# Designing a minibinder for a Calycomorphotria hydatis protein

The target is the carboxypeptidase regulatory-like domain-containing protein of Calycomorphotria hydatis.

Target sequence: MSRIFALLLLCGTLLSAGCSPKSDGPQRYSLSGVVTYNGQPVEYGQVMLSPDRDKGNSGPASVARIQNGEYETFPGKGVVGGAFKVTITSDNPQNEYSDPIFPPYKTTVELPHEATTHDFVVPVK

Starting binder: DEEEELLEFLEEFMDPEELEEFMALIRELRRELREDGGEGGERRREIVERLYRIFREHFPDVDEEEVEAYFRFFIRMLFYLA

This is the structural model for those sequences.
């Protein structure tokens, strides 16, 4: 029973119960950009963005598809801003679930409290 | 351990029998990828489709495109766990 509520808290709006409430519900900002690996656009993959709880951030996670090197969070499902943990995955659209182009890449980013762009460069080993 | 974190996430919405089935399919999928299933990954696609059906049922209120993105991410992460 509580497992469904925990999932909703991860994907839904977790309102800040902090000392500085701003508005009813967290404001979410679109995030977009490009993803490259080895100088080439990542043709297909996903960008997962989770608030960095180790740095005191909170709120919903966001996912975006990478298509032809470009990604954008789904409408209304952007980020709240602040510190984020990011995981980038790749896949081959011609042979789904084949070996990826690179292993899952983890990084962090500090995002502004506004709609913005941020490009990711996945390092070559 | 990342595998434990991912399993804890699954336990939030799957009962133990469902989770065991899901993880057994994941292990079979990893085995297929190592053994090169031959005919262009037909068995691989069947396993993935079954995994997706199990996963999707838990998110009926989320748009299909968004659920698929979460699913692909989640499956990819599980492939890299020992």
């Amino acid at each position: 029973m509580s497992r469904i509520f925990a999932l909703l808290l991860l994907c839904g709006t977790l309102l800040s119960a902090g000392c500085s409430p701003k508005s009813d519900g967290p404001q979410r900002y679109s995030l977009s950009g490009v993803v490259t690996y080895n100088g080439q656009p990542v043709e297909y993959g996903q960008v997962m963005l989770s608030p960095d709880r180790d740095k005191g951030n909170s709120g919903p996670a966001s996912v975006a598809r990478i298509q032809n090197g470009e990604y954008e969070t789904f409408p209304g499902k952007g980020v709240v801003g602040g510190a984020f943990k990011v995981t980038i995955t790749s896949d081959n659209p011609q042979n789904e679930y084949s070996d990826p182009i690179f292993p899952p890449y983890k990084t962090t980013v500090e995002l502004p409290h506004e709609a913005t762009t941020h490009d990711f460069v996945v390092p070559v080993k | 351990d990342e595998e434990e974190e991912l399993l804890e996430f699954l336990e939030e919405f799957m009962d133990p029998e469902e989770l065991e089935e899901f993880m057994a399919l994941i292990r079979e999928l990893r085995r297929e990828l190592r053994e090169d299933g031959g005919e262009g990954g037909e068995r691989r696609r069947e396993i993935v489709e079954r995994l997706y059906r199990i996963f999707r049922e838990h998110f009926p209120d989320v748009d299909e495109e968004e659920v698929e993105a979460y699913f692909r991410f989640f499956i990819r992460m599980l492939f890299y766990l020992a």

All structures and outcomes here are computed predictions, plausible but untested by experiment.

## Contacts near target V63 and N95

Round 1. In the starting binder, F9 (helix 1) touches target L7, and Y70 (helix 4) touches target M48 and V63. Is F9I with Y70L a gain, a loss or neutral?

Result: Neutral, as predicted, so the starting design remains the current lead. I9 meets target F5 and L70 meets target L9, perhaps trading one hydrophobic contact for another.

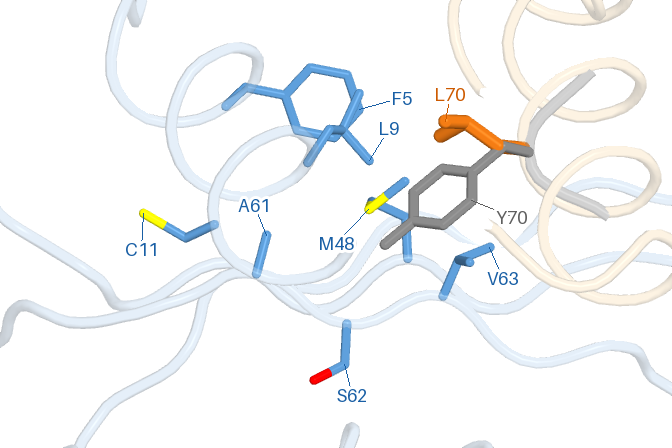
Y70L near target L9, M48 and V63, with the old side chain gray, the new one orange and target residues blue. Throughout, dashed lines are the polar contacts of just the one model drawn; the text goes by what most predictions agree on, which may be fewer bonds.

Round 2. Binder G41, in helix 3, makes no lasting target contact. Is G41V likely to harm binding?

Result: No, it is likely neutral and is not kept. Valine reaches target N95, but this polar partner probably offers it little.

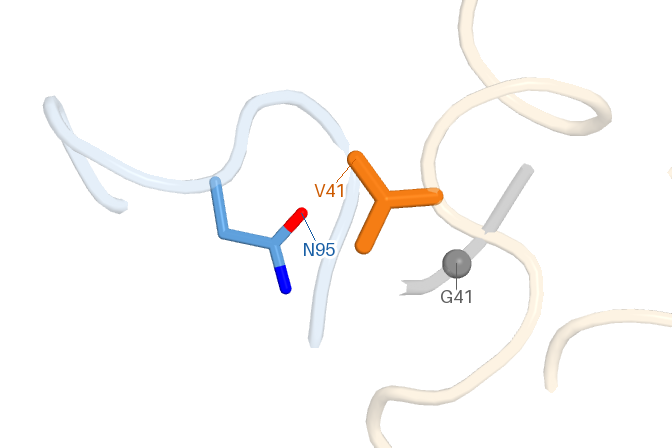
G41V beside target N95.

Round 3. Binder E66, in helix 4, lies against target F74 and forms a salt bridge with target K77. Might E66R make a weaker binder?

Result: Yes, far weaker in the prediction. The binder can no longer be placed reliably, probably because an attraction to K77 becomes a repulsion.

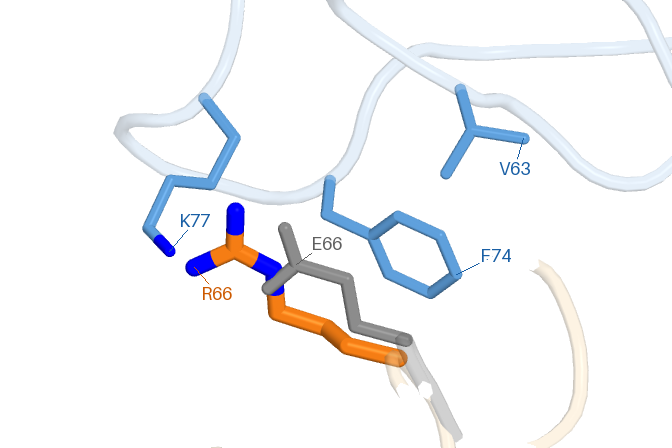
E66R laid onto the earlier pose, near target V63, F74 and K77.

## Helix 4 and the target loop around Y97

Round 4. Binder F13 has no regular target partner, while A69 sits against target V63, R65 and F74. Does F13Q with A69V improve binding?

Result: Yes, predicted binding goes up, and this becomes the current lead. V69 adds target Q46, plausibly filling space better, though neither substitution is tested alone. The binder shifts, its E3 pairing with target K106 and its L33 reaching target Y97, while its R44 lets go of target N95.

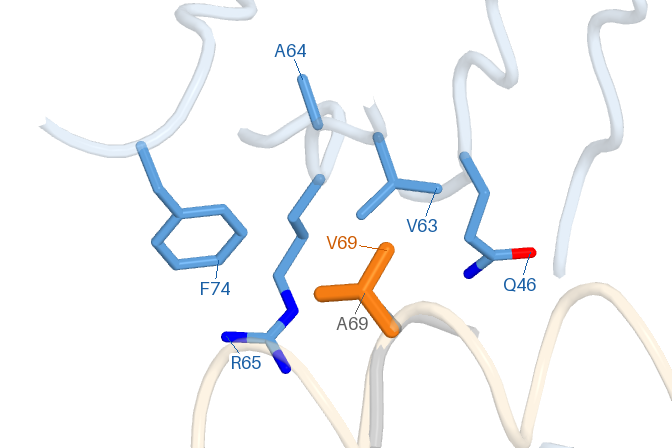
A69V among target Q46, V63, R65 and F74.

Round 5. Binder R76, in helix 4, touches target T89 and P100, pairs with D91 and hydrogen-bonds to the S98 backbone. Does R76N reduce binding?

Result: Yes, the model says it does. N76 hydrogen-bonds to target Q46, D91 and the S90 backbone, but the pose moves and salt bridges to target D91 and K106 vanish. In this setting, the lost charge pairing may outweigh the new bonds.

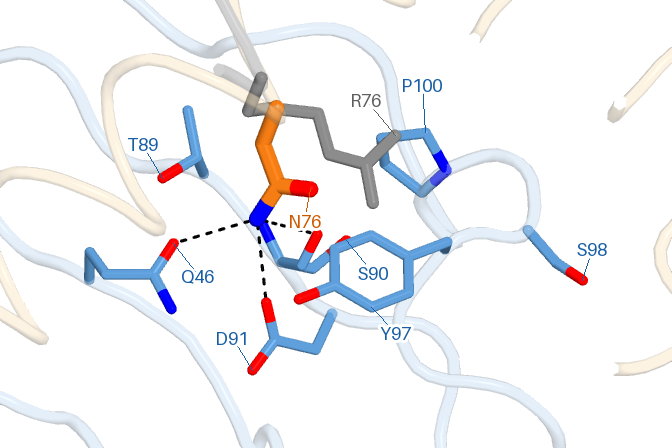
R76N near target Q46, T89, S90 and D91.

Round 6. Binder E2 grazes target T87 and K106, V48 touches target Y97, loop residue F59 has no partner, and Y70 covers target M48 and V63. Is combining E2P, V48S, F59L and Y70K an upgrade over the current lead?

Result: No, it is a predicted downgrade. K70 loses target M48, and S48 offers target Y97 a smaller, polar surface. Poorer hydrophobic packing is one possible cause.

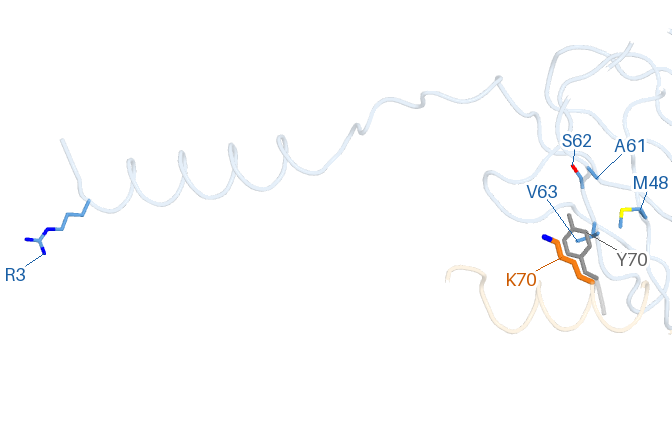
Y70K near target M48 and V63.

Round 7. Binder L33, in helix 2, rests on target Y97 and S98. Would you label L33N a gain, a loss or neutral?

Result: A predicted gain, and it joins the current lead. N33 still touches S98 and hydrogen-bonds to the Y97 backbone, suggesting that this exposed loop backbone suits a small amide.

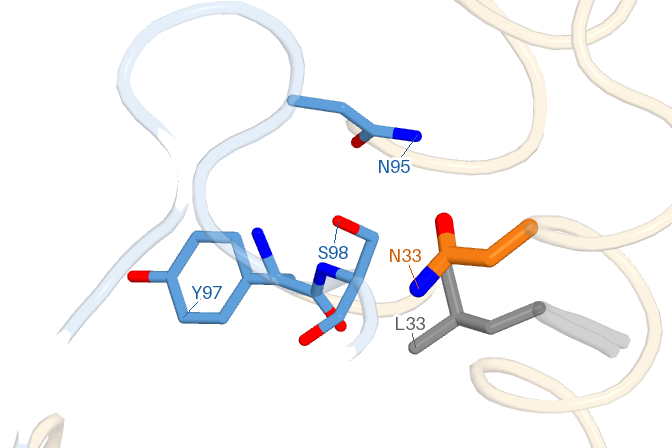
L33N beside target Y97 and S98.

Round 8. Binder N33 bonds to the target Y97 backbone, loop residue D36 is unengaged, Y70 covers target M48 and V63, and R76 pairs with target D91 and bonds to nearby backbone. Are N33Y, D36H, Y70Q and R76T together likely to be harmful?

Result: Yes, likely harmful. Y33 swaps its backbone bond for one to target D99, Q70 loses target M48, and T76 retains only target T89. Any of these losses could contribute.

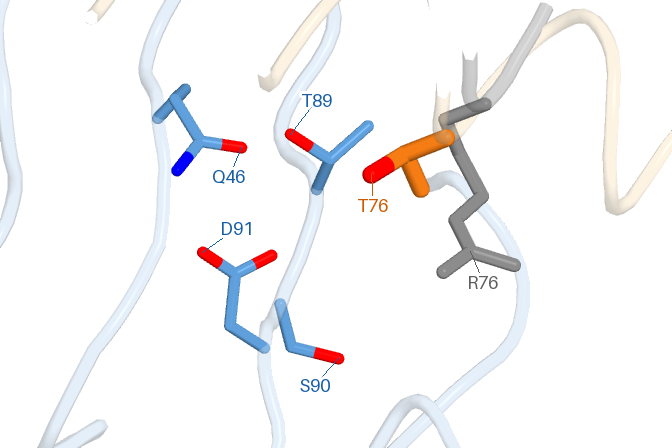
R76T near target T89 and D91, with the old binder laid onto the new pose.

Round 9. Binder L6 and G41 lack steady contacts. Binder R72 pairs with target E96 but lies near the like-charged target R65, while R76 pairs with target D91. Might L6V, G41V, R72K and R76N together weaken binding?

Result: No, predicted binding is stronger, and all four enter the current lead. The new valines stay unengaged. K72 bridges target D91 and E96 without crowding R65, and N76 bonds to target Q46, D91 and the S90 backbone. Binder F79 and Y80 gain target P100 and P103, respectively. Lysine taking over the D91 salt bridge may explain why N76 fits here but not in round 5, though the credit cannot be divided.

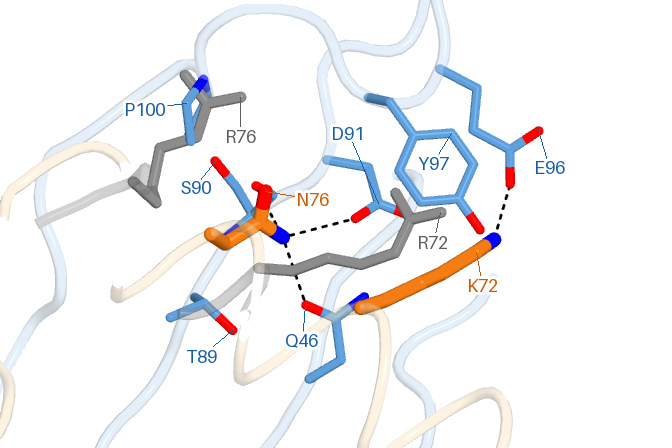
R72K and R76N near target Q46, S90, D91 and E96.

## Helix 1 and the flanks of helix 4

Round 10. Binder E2 pairs with target K106, E5 pairs with target R3 and touches S2, I4 and F5, E12 bonds to the target S2 backbone, and R44 brushes target N95. Do E2K, E5Q, E12P and R44H together improve binding?

Result: No, predicted binding is far worse. Q5 hydrogen-bonds to target K106, but the salt bridges from binder positions 2, 3 and 5 disappear, as does the bond from position 12. Helix 1 probably needs its negative charge here, and proline may also distort it.

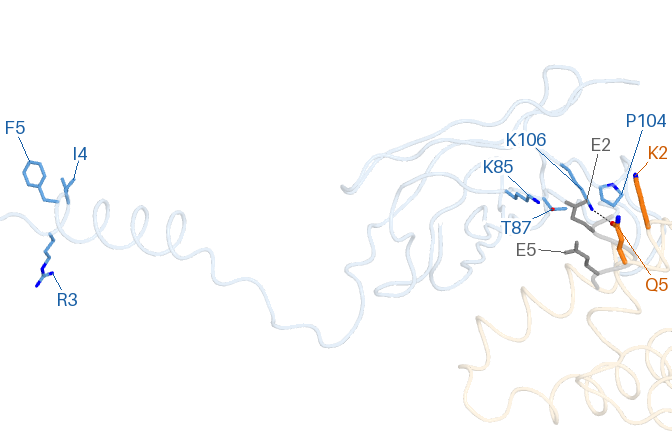
E2K and E5Q near target R3, F5 and K106.

Round 11. Binder G40, in helix 3, has no lasting contact, while Y80 lies on target P100, P103 and P104. Does G40K with Y80S reduce binding?

Result: No, predicted binding holds, and the current lead stays. S80 keeps only target P104, and binder F79 loses target P100, so this proline patch seems to contribute little.

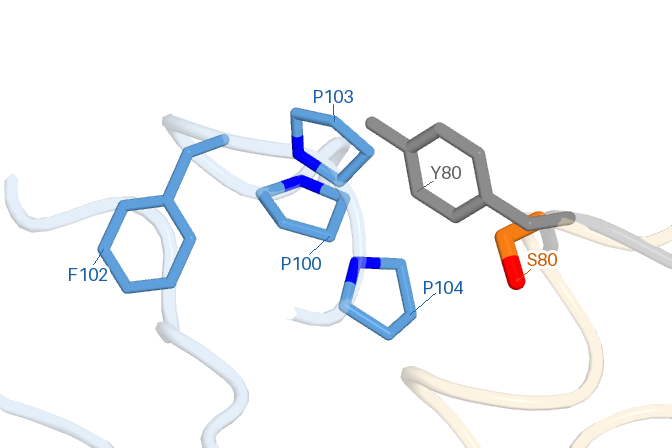
Y80S near target P100, P103 and P104.

Round 12. Binder E2 pairs with target K106, F9 nestles against target F5, L8 and L9, E12 bonds to the target S2 backbone, and R34 is unengaged. Is combining E2P, F9I, E12Q and R34V an upgrade?

Result: No, the model rates it a downgrade. I9 and Q12 lose their contacts, and both salt bridges to target K106 go, along with binder N33's backbone bond. A new pairing of binder R30 with target D99 apparently cannot compensate.

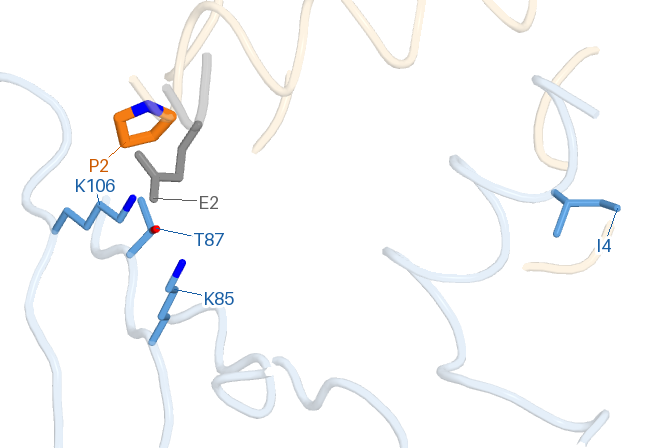
E2P near target T87 and K106.

Round 13. Binder F9 still sits against target F5, L8 and L9. Is F9L alone a gain, a loss or neutral?

Result: A predicted loss. Leucine holds none of these contacts, and binder E2 loses its salt bridge to target K106. The ring's reach probably matters in this pose, unlike in round 1, when F9 touched only target L7.

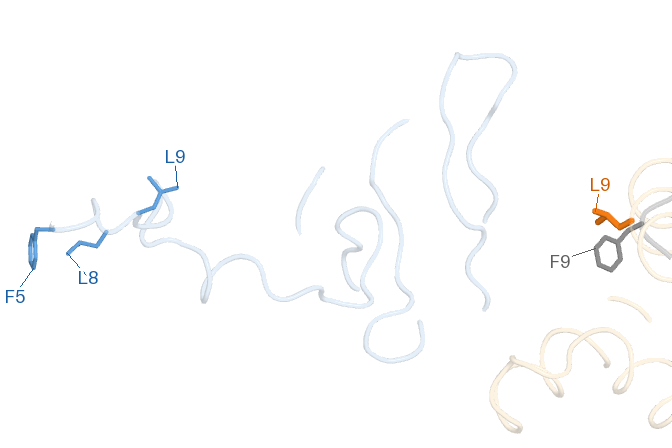
F9L near target F5, L8 and L9.

Round 14. Binder F9 contacts that same patch, E68 pairs with target R65, V69 sits among target Q46, V63, R65 and F74, and N76 bonds to target Q46, S90 and D91. Are F9M, E68W, V69L and N76L together likely to be harmful?

Result: Yes, likely very harmful. The pose changes, M9 disengages, W68 loses the salt bridge and L76 keeps only target T89, although L69 stays packed. Hydrophobic side chains probably cannot replace the polar links at positions 68 and 76.

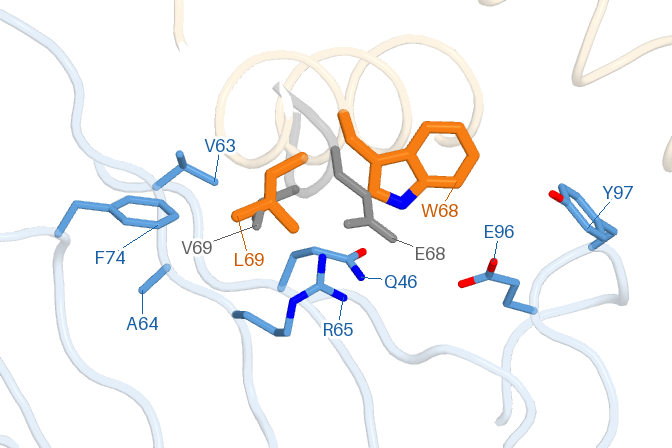
V69L and E68W near target V63, R65, F74 and E96.

## The periphery of the interface

Round 15. Binder Q13, in helix 1, has no regular target partner. Might Q13I make a weaker binder?

Result: No, just an equivalent one in the prediction, and it is not adopted. Isoleucine finds no partner either, suggesting a tolerant position.

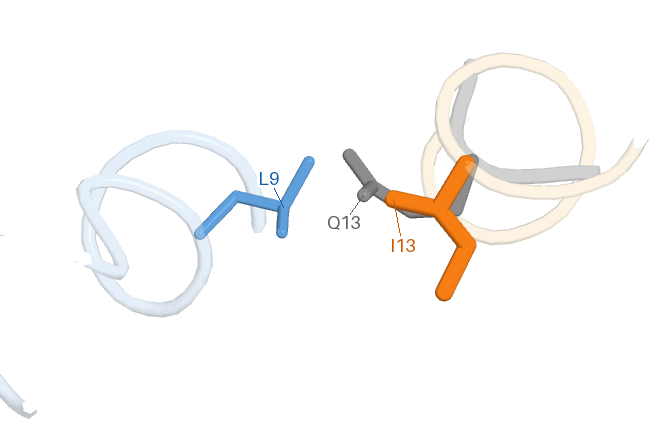
Q13I with target L9 nearby.

Round 16. Binder E21 (helix 2) and R53 (helix 3) make no lasting target contacts. Does E21V with R53P improve binding?

Result: No, predicted binding falls sharply. Neither new residue engages the target, yet binder E3 loses its salt bridge to target K106. Proline may disrupt helix 3, though the pair is not separated.

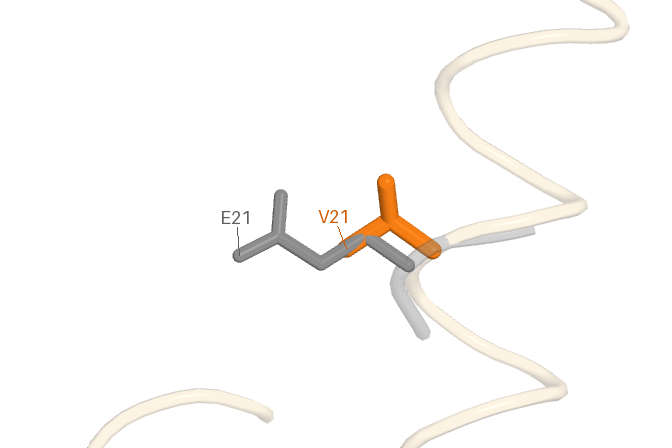
E21V, with no target residue close enough to draw.

Round 17. Binder G38, in helix 3, is also unengaged. Does G38L reduce binding?

Result: Yes, predicted binding drops. Leucine makes no steady contact, while binder F71 and K72 lose packing against target Y97 and E96, respectively. The contacts leave the cause unclear, though glycine may allow a backbone shape that leucine resists.

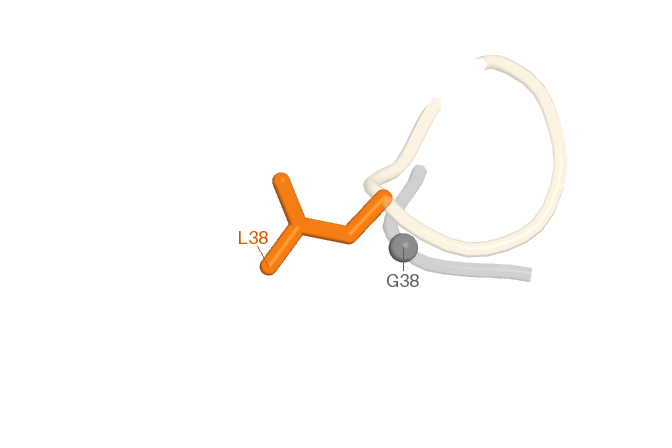
G38L with the old binder laid onto the new pose and no target residue close enough to draw.

## What the target wants

The best design comes from round 9 and carries L6V, F13Q, L33N, G41V, A69V, R72K and R76N. It is predicted to bind far better than the starting design.

Final binder: DEEEEVLEFLEEQMDPEELEEFMALIRELRRENREDGGEGVERRREIVERLYRIFREHFPDVDEEEVEVYFKFFINMLFYLA

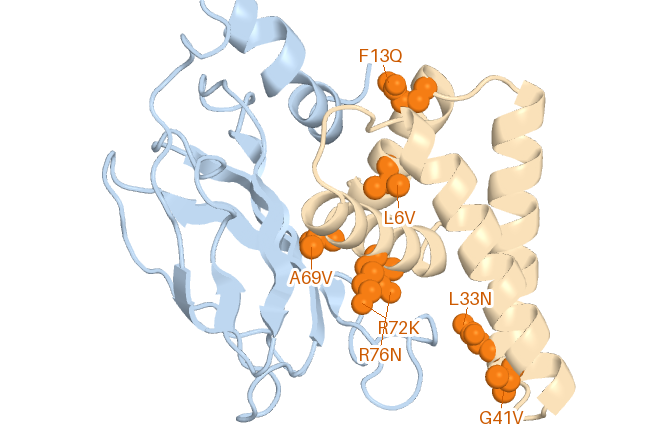
The final complex, with the target pale blue, the binder pale orange and changed side chains as orange spheres.

The predictions favor an interface centered on binder helix 4. Its hydrophobic V69, Y70, F73 and M77 cover the target surface around M48, V63, T87 and T89, while binder V48, F71 and I75 surround target Y97. Acidic binder residues at 65, 66 and 68 complement target R65 and K77. Lysine at 72 with asparagine at 76 suits target D91 and E96, and asparagine at 33 suits the target Y97 backbone.

On helix 1, the predictions favor phenylalanine at 9 against target F5, L8 and L9, and glutamates at 2, 3 and 5 facing target K106 and R3. Binder positions 13, 41 and 80 appear more forgiving.

They disfavor reversing the charge at 66, shrinking F9 in the final pose, placing leucine at 38, and removing R76 without another partner for target D91. Polar residues at 70 and prolines within helices also look risky, though these appear only alongside other substitutions.